The target is a DUF1874 domain-containing protein from Pseudomonadota.

Target sequence: MLYLINSPILTSYGDWQFSGPLTVAEAKSRLSNDFISAIGHQSGAAFLSALLDIEIPVNRIEINMKPGDSALVLRLKSRLPEGKVLTHDEMQQIPYELGWLVRVQ

Starting binder: GGGEELEELSISVEEDEFGDIVLVIVIRMPNDVILIKFPLNSYYPYMNIRELVEYAIEQLEERIEEDPDNERLREALEQLRERADEVIEEFESQ

Modelled complex:
Amino acid sequence: MLYLINSPILTSYGDWQFSGPLTVAEAKSRLSNDFISAIGHQSGAAFLSALLDIEIPVNRIEINMKPGDSALVLRLKSRLPEGKVLTHDEMQQIPYELGWLVRVQ
Amino acid sequence: GGGEELEELSISVEEDEFGDIVLVIVIRMPNDVILIKFPLNSYYPYMNIRELVEYAIEQLEERIEEDPDNERLREALEQLRERADEVIEEFESQ
């Protein structure tokens, strides 16, 4: 299964690979049509939606990644501007990293 | 995602990735999203939720003056004006 998350939290013991940073193009090339959002914050969901140019809902769920599961990890490198209107295009200018987390075993 | 795509206004309180408690206003439109963020520890001593929403309206009006052909900003302003009271009441009832 492919998840979208905004923190690389390891919820179980196992073998994990966390790689990156990915470009947007690399992240898009790894996405499938059947992902599960596990982004619990409106700001993260809005940001990633703008970045990937797809609709990503807020979904406050606990996930337990199984062997073979992958996640795209959004990491904002800077706070979003305070009290300022941010449009789709302006959000893409905020420093970020995209990580790739795989549970191997 | 493969269900209805509707225009939606939300006001929420979140802990962001930097540990700040923030109020976030998100306006979702077909093929766009508008976001305004207020760190509560910086704004709450000075402004309540209604005042923050009114400030957001002012910020949208200012942006529309700078970019008058941007229909997405106008739609966002219309949604915020029409639904602010309802969304504030829902927020305060939680």
């Amino acid at each position: 299964m492919l998840y979208l998350i905004n923190s690389p939290i390891l919820t179980s013991y196992g073998d994990w690979q966390f790689s990156g940073p990915l470009t947007v193009a690399e992240a898009k090339s790894r996405l499938s049509n059947d992902f599960i959002s596990a982004i619990g914050h409106q700001s993260g969901a809005a940001f990633l939606s703008a970045l990937l140019d797809i609709e990503i809902p807020v979904n406050r769920i606990e996930i337990n990644m199984k062997p073979g599961d992958s996640a795209l990890v959004l990491r904002l490198k800077s706070r979003l501007p305070e009290g300022k209107v941010l449009t789709h295009d302006e959000m893409q200018q905020i420093p970020y990293e995209l990580g790739w987390l795989v549970r191997v075993q | 995602g493969g269900g209805e795509e509707l225009e939606e206004l939300s006001i929420s309180v979140e802990e962001d990735e930097f540990g700040d408690i923030v109020l976030v206003i998100v306006i979702r439109m077909p093929n766009d999203v508008i976001l305004i963020k207020f760190p509560l520890n910086s704004y709450y001593p000075y402004m309540n939720i209604r005042e923050l929403v009114e400030y957001a309206i002012e910020q949208l009006e200012e942006r529309i003056e700078e970019d008058p052909d941007n229909e997405r900003l106008r739609e966002a302003l219309e949604q915020l004006r029409e639904r602010a009271d309802e969304v504030i009441e829902e927020f305060e009832s939680q």

Every structure and outcome here is a computational prediction, with no experiment behind it.

## Design 1: K37->F and F38->I

We begin on the binder's third strand. K37 rests against target L80 and shares a backbone hydrogen bond with target G83, which binder F38 also contacts. With both swapped, the design is predicted to bind more weakly, so the start remains our incumbent, the best so far. No reliable placement emerges, and we cannot separate the swaps.

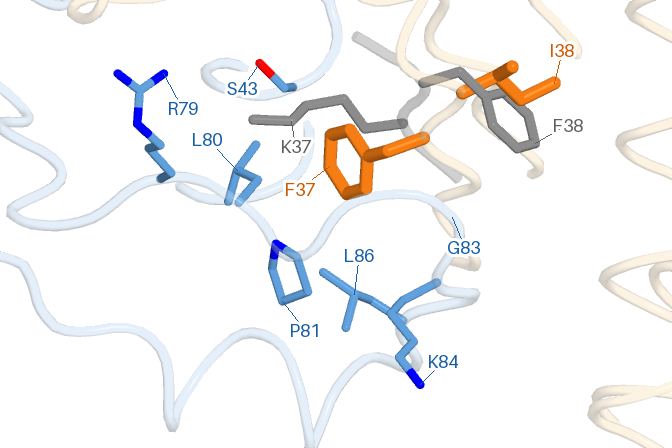
K37->F and F38->I near target L80 and G83, with old side chains gray, new ones orange and target residues blue. These views use one predicted model apiece and draw its polar contacts as dashes; the text goes by what most predictions agree on, which may be fewer bonds.

## Design 2: E14->L

Binder E14, on the first strand, lies against target H41 and Q42 and hydrogen-bonds to the Q42 and S43 backbone and the S43 side chain. Leucine is computed to be strongly unfavorable. The complex becomes uncertain, probably because a hydrocarbon side chain cannot accept those bonds.

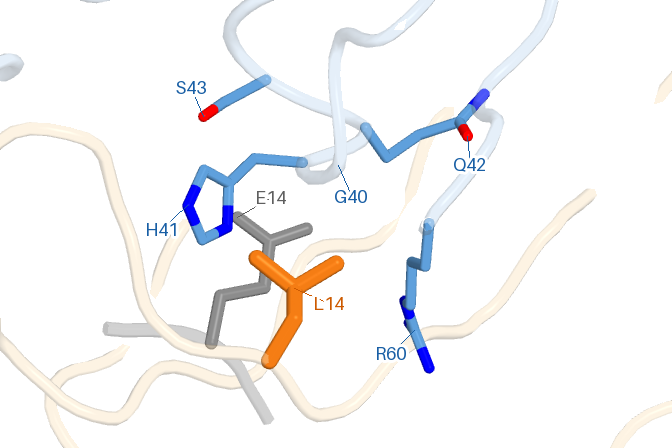
E14->L beside target H41, Q42 and S43.

## Design 3: D32->H

On the binder's third strand, D32 only grazes target H88. With histidine there, the design is predicted to bind much more weakly. It finds no dependable position, and so faint a contact does not explain why.

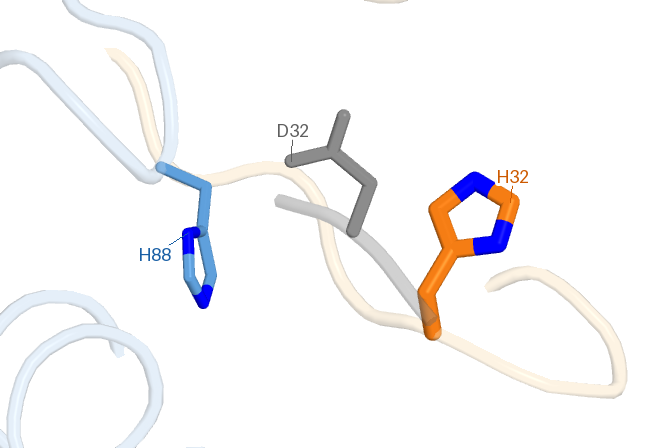
D32->H near target H88, overlaid on the earlier pose.

## Design 4: R28->L

Binder R28, on the second strand, brushes target Q42, A45, A46, S49 and I56. The swap is computed to be unfavorable, leaving the docking unresolved. Perhaps this patch suits a long side chain with a polar tip.

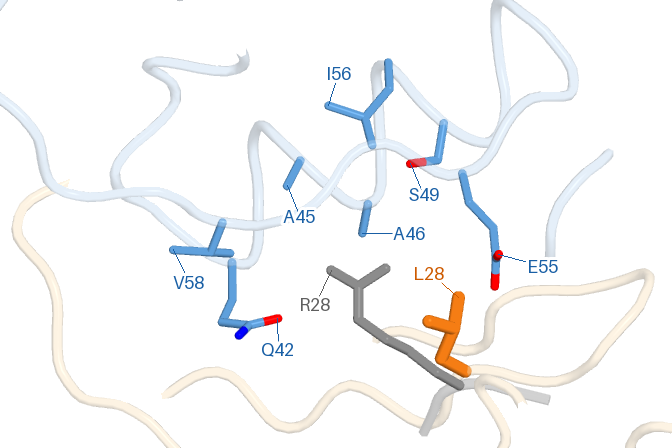
R28->L among target Q42, A46, S49 and I56.

## Design 5: I36->N

Back on the third strand, binder I36 sits against target G83 and V85. The asparagine version is predicted to bind far more weakly. We have no trustworthy structure, but a polar amide probably makes a poor partner for valine, and asparagine also favors strands less than isoleucine does.

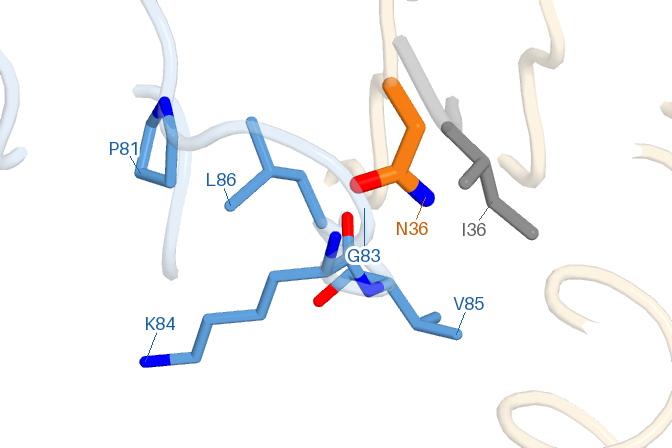
I36->N near target G83 and V85, overlaid on the earlier pose.

## Design 6: E14->I and R63->I

Binder E14 bonds to target Q42 and S43. R63, on the binder's first helix, touches target V85, hydrogen-bonds to its backbone and forms a salt bridge with target E90. Together the swaps are computed to be very unfavorable, with no clear binding arrangement. Losing E14 could suffice, judging from design 2, so the cost at R63 is unknown.

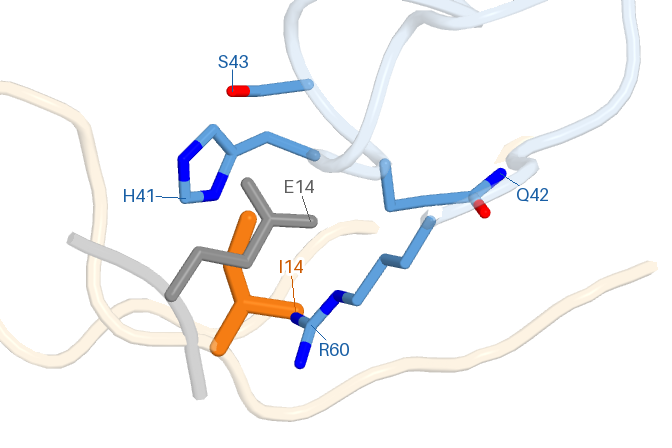
E14->I beside target H41, Q42 and S43.

## Design 7: R28->M and I36->Q

Binder R28 skims the target around A46 and S49, while binder I36 meets target G83 and V85. This design is predicted to bind much more weakly and cannot be placed reliably. Both polar replacements of I36 fit a need for nonpolar contact, although R28->M may contribute here.

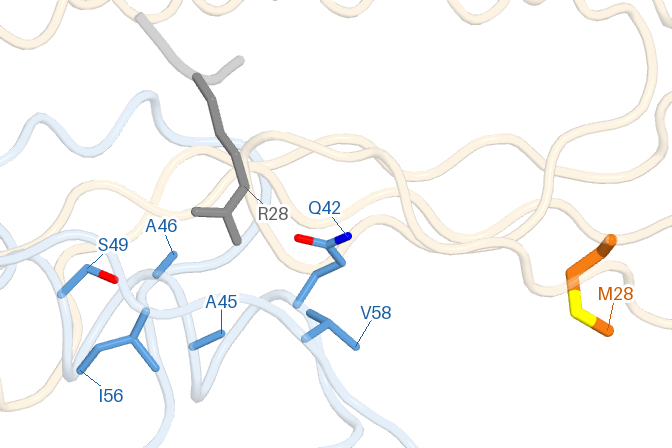
R28->M near target A46, S49 and I56, overlaid on the earlier pose.

## Design 8: E4->G

E4 lies in a loop near the binder's amino terminus and has no lasting target contact. With glycine, the design is predicted to bind more tightly and becomes the incumbent.

G4 lightly touches target P57, V58 and N59, and backbone hydrogen bonds appear from binder G2 to target F35 and from binder E5 to target V58. Glycine's flexibility may let this tail lie along the target.

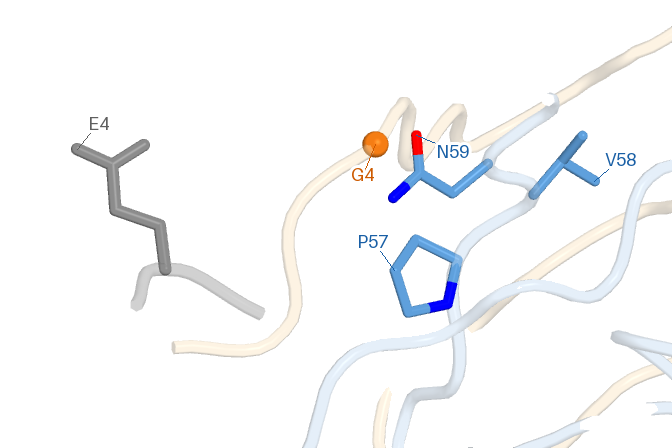
E4->G near target P57, V58 and N59, with the old binder overlaid on the new pose.

## Design 9: K37->F

In this incumbent, binder K37 contacts target L80 and hydrogen-bonds to the backbone at L80 and G83. Phenylalanine, now on its own, is computed to be highly unfavorable. The placement turns doubtful, suggesting that a rigid ring fits poorly where lysine could bend.

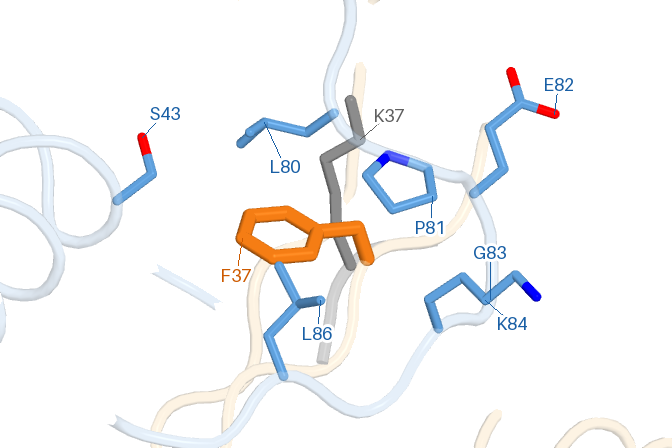
K37->F beside target L80, P81 and G83.

## Design 10: D32->A and K37->A

Now we shorten binder D32, which brushes target H88, and binder K37, beside target L80 and G83. The pair is computed to be favorable, and both swaps carry forward.

A32 has no stable contact, while A37 keeps the L80 contact and the backbone bond to G83. Binder F18 gains contact with target K77, binder L35 with target L86, and binder S42 hydrogen-bonds to target E82. Binder D20 no longer sits near the like-charged E82, and the tail loses its backbone bonds. A smaller residue 37 may let the strand settle better, but neither swap is isolated.

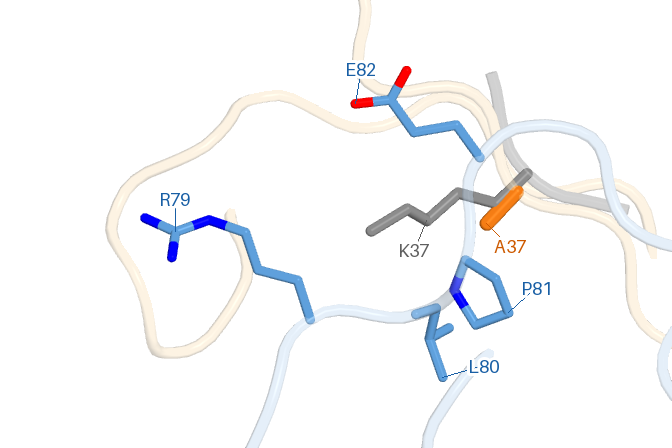
K37->A near target R79, L80, P81 and E82.

## Design 11: L35->M and Y55->K

Binder L35, on the third strand, nestles among target S43, L80, L86 and M91 and shares a backbone hydrogen bond with L86. Y55, on the binder's first helix, now just grazes target G83. This design is predicted to bind more tightly and takes over as incumbent.

M35 keeps the same partners, and K55 has no persistent ones. Flexible methionine might fit this largely nonpolar pocket better, but the contacts do not reveal which swap helps.

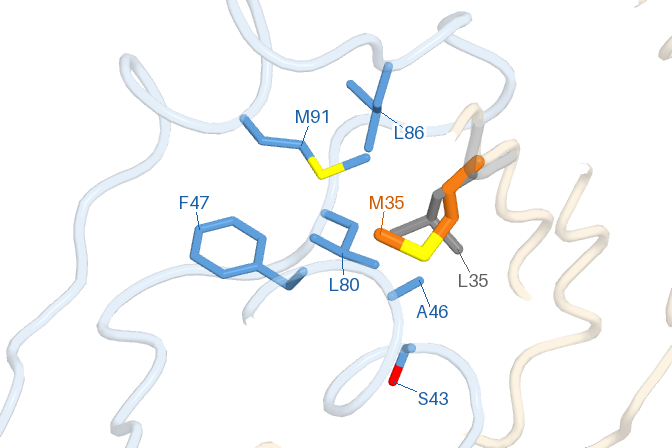
L35->M among target S43, L80, L86 and M91.

## Design 12: D16->E

On the first strand, binder D16 makes glancing contact with target R79. Lengthening it by one carbon is computed to be unfavorable. E16 brushes target R79 and L80, which offers no clear explanation.

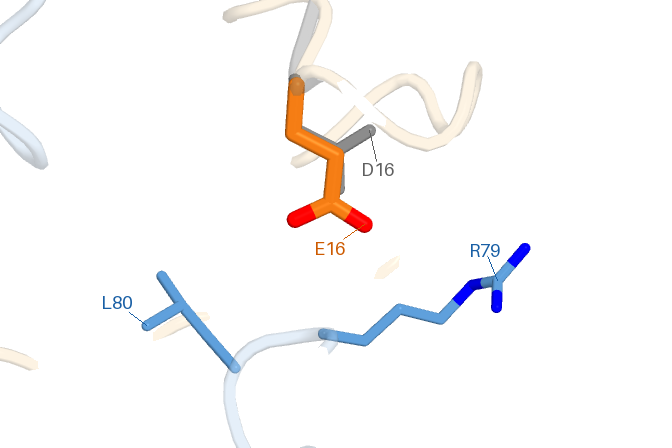
D16->E near target R79 and L80.

## Design 13: A37->Y

Binder A37 touches target L80 and bonds through its backbone to target G83. With tyrosine, the design is predicted to bind far more weakly. Those contacts survive, and binder E17 even gains contact with target L76, so contacts alone do not explain the loss. Recalling phenylalanine, we can infer that aromatic bulk suits this position poorly.

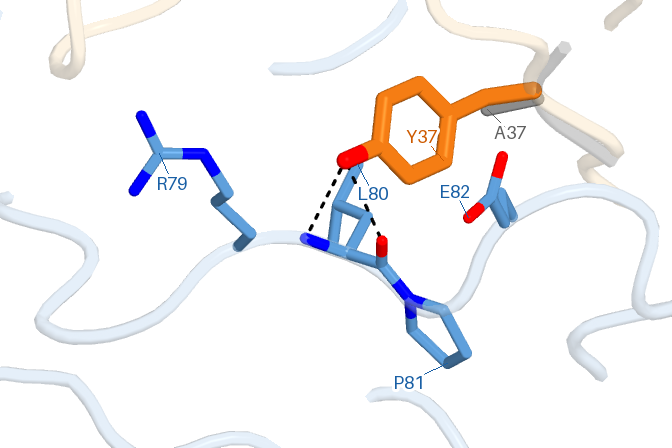
A37->Y near target R79, L80, P81 and E82.

## Design 14: F18->A and P39->N

F18, in a binder loop, lies across target K77, S78 and R79, and third-strand P39 meets target E82. Predicted binding is about the same, so the incumbent stays. A18 hardly reaches R79, while N39 makes a backbone hydrogen bond to E82. Either the ring adds little or the swaps offset each other.

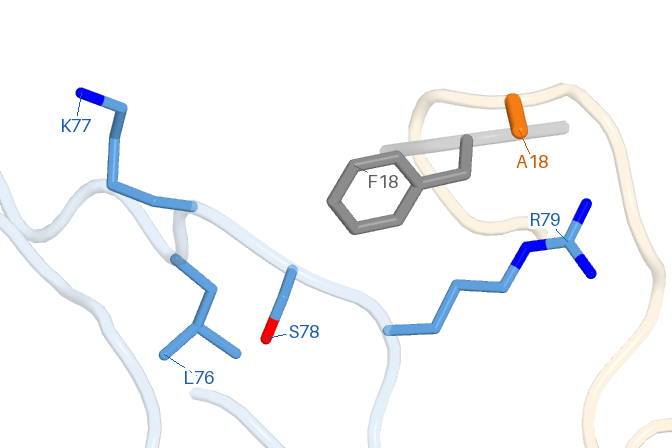
F18->A beside target K77, S78 and R79.

## Design 15: V24->E and A37->K

Binder V24, on the second strand, contacts target S43, and binder A37 adjoins target L80 and G83. The combination is computed to be strongly unfavorable, with no credible docking. Earlier designs docked with lysine at 37, so I suspect the cost of burying a charge at 24, though both swaps may matter.

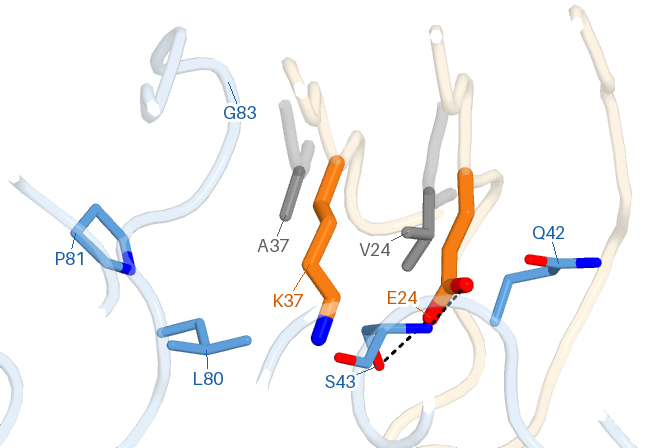
V24->E and A37->K near target S43, L80 and G83.

## Design 16: D20->Q and Y43->K

D20, on the binder's second strand, forms a salt bridge with target R79, and Y43, in a binder loop, leans on target E82. Computed binding is essentially unchanged, and we keep the incumbent. Q20 touches and hydrogen-bonds to R79, K43 forms a salt bridge with E82, and binder E5 regains its backbone bond to target V58. The traded interactions may roughly balance.

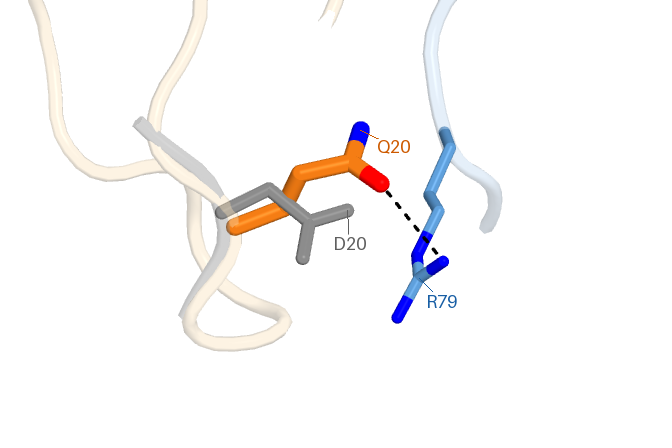
D20->Q beside target R79.

## Design 17: E14->R and D20->Y

Binder E14 hydrogen-bonds to target Q42 and S43, and binder D20 pairs with target R79. After these swaps, the design is predicted to bind much more weakly, and its position is uncertain. Arginine cannot accept glutamate's hydrogen bonds, a plausible cause, though the tyrosine may also contribute.

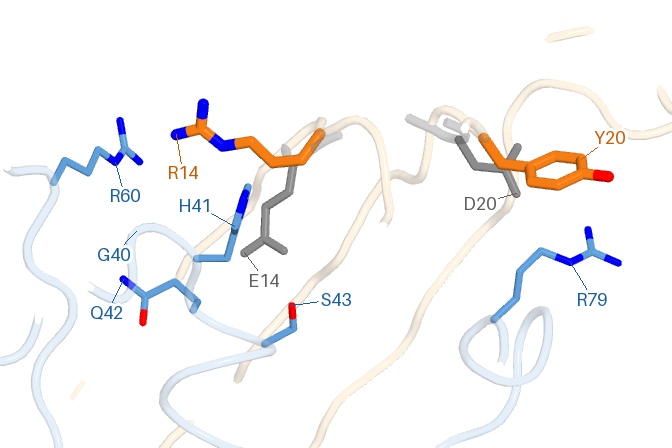
E14->R and D20->Y near target H41, Q42, S43 and R79.

## What this target wants

The best overall is design 11, carrying E4->G, D32->A, L35->M, K37->A and Y55->K. It is predicted to bind far more tightly than the start, with a confidently modelled interface.

Final binder: GGGGELEELSISVEEDEFGDIVLVIVIRMPNAVIMIAFPLNSYYPYMNIRELVEKAIEQLEERIEEDPDNERLREALEQLRERADEVIEEFESQ

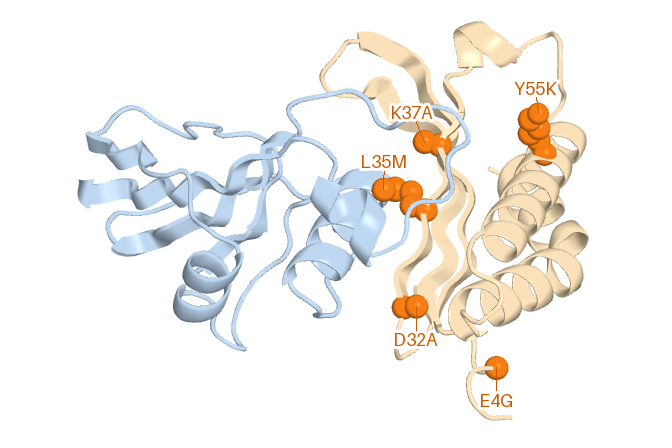
The final complex, with the target pale blue, the binder pale orange and side chains changed from the start as orange spheres.

The predictions favor a binder strand whose backbone pairs with target G83 and L86. Along it, they favor a nonpolar residue such as methionine at 35 for the pocket of target L80, L86 and M91, isoleucine at 36 against target V85, and a small residue at 37, though the support for M35 and A37 comes from paired swaps.

They also favor glutamate at binder 14, accepting hydrogen bonds from target Q42 and S43, and glycine at 4 in the tail. The best design retains nonpolar V24, along with R28, which now hydrogen-bonds to target S49 and the I56 backbone, and R63, paired with target E90. Binder positions 18, 20, 39 and 43 look more tolerant, at least in the pairs tried.

The predictions argue against replacing binder E14, or placing aromatic rings at 37, polar residues at 36, leucine at 28, histidine at 32, glutamate at 16 and probably a charge at 24.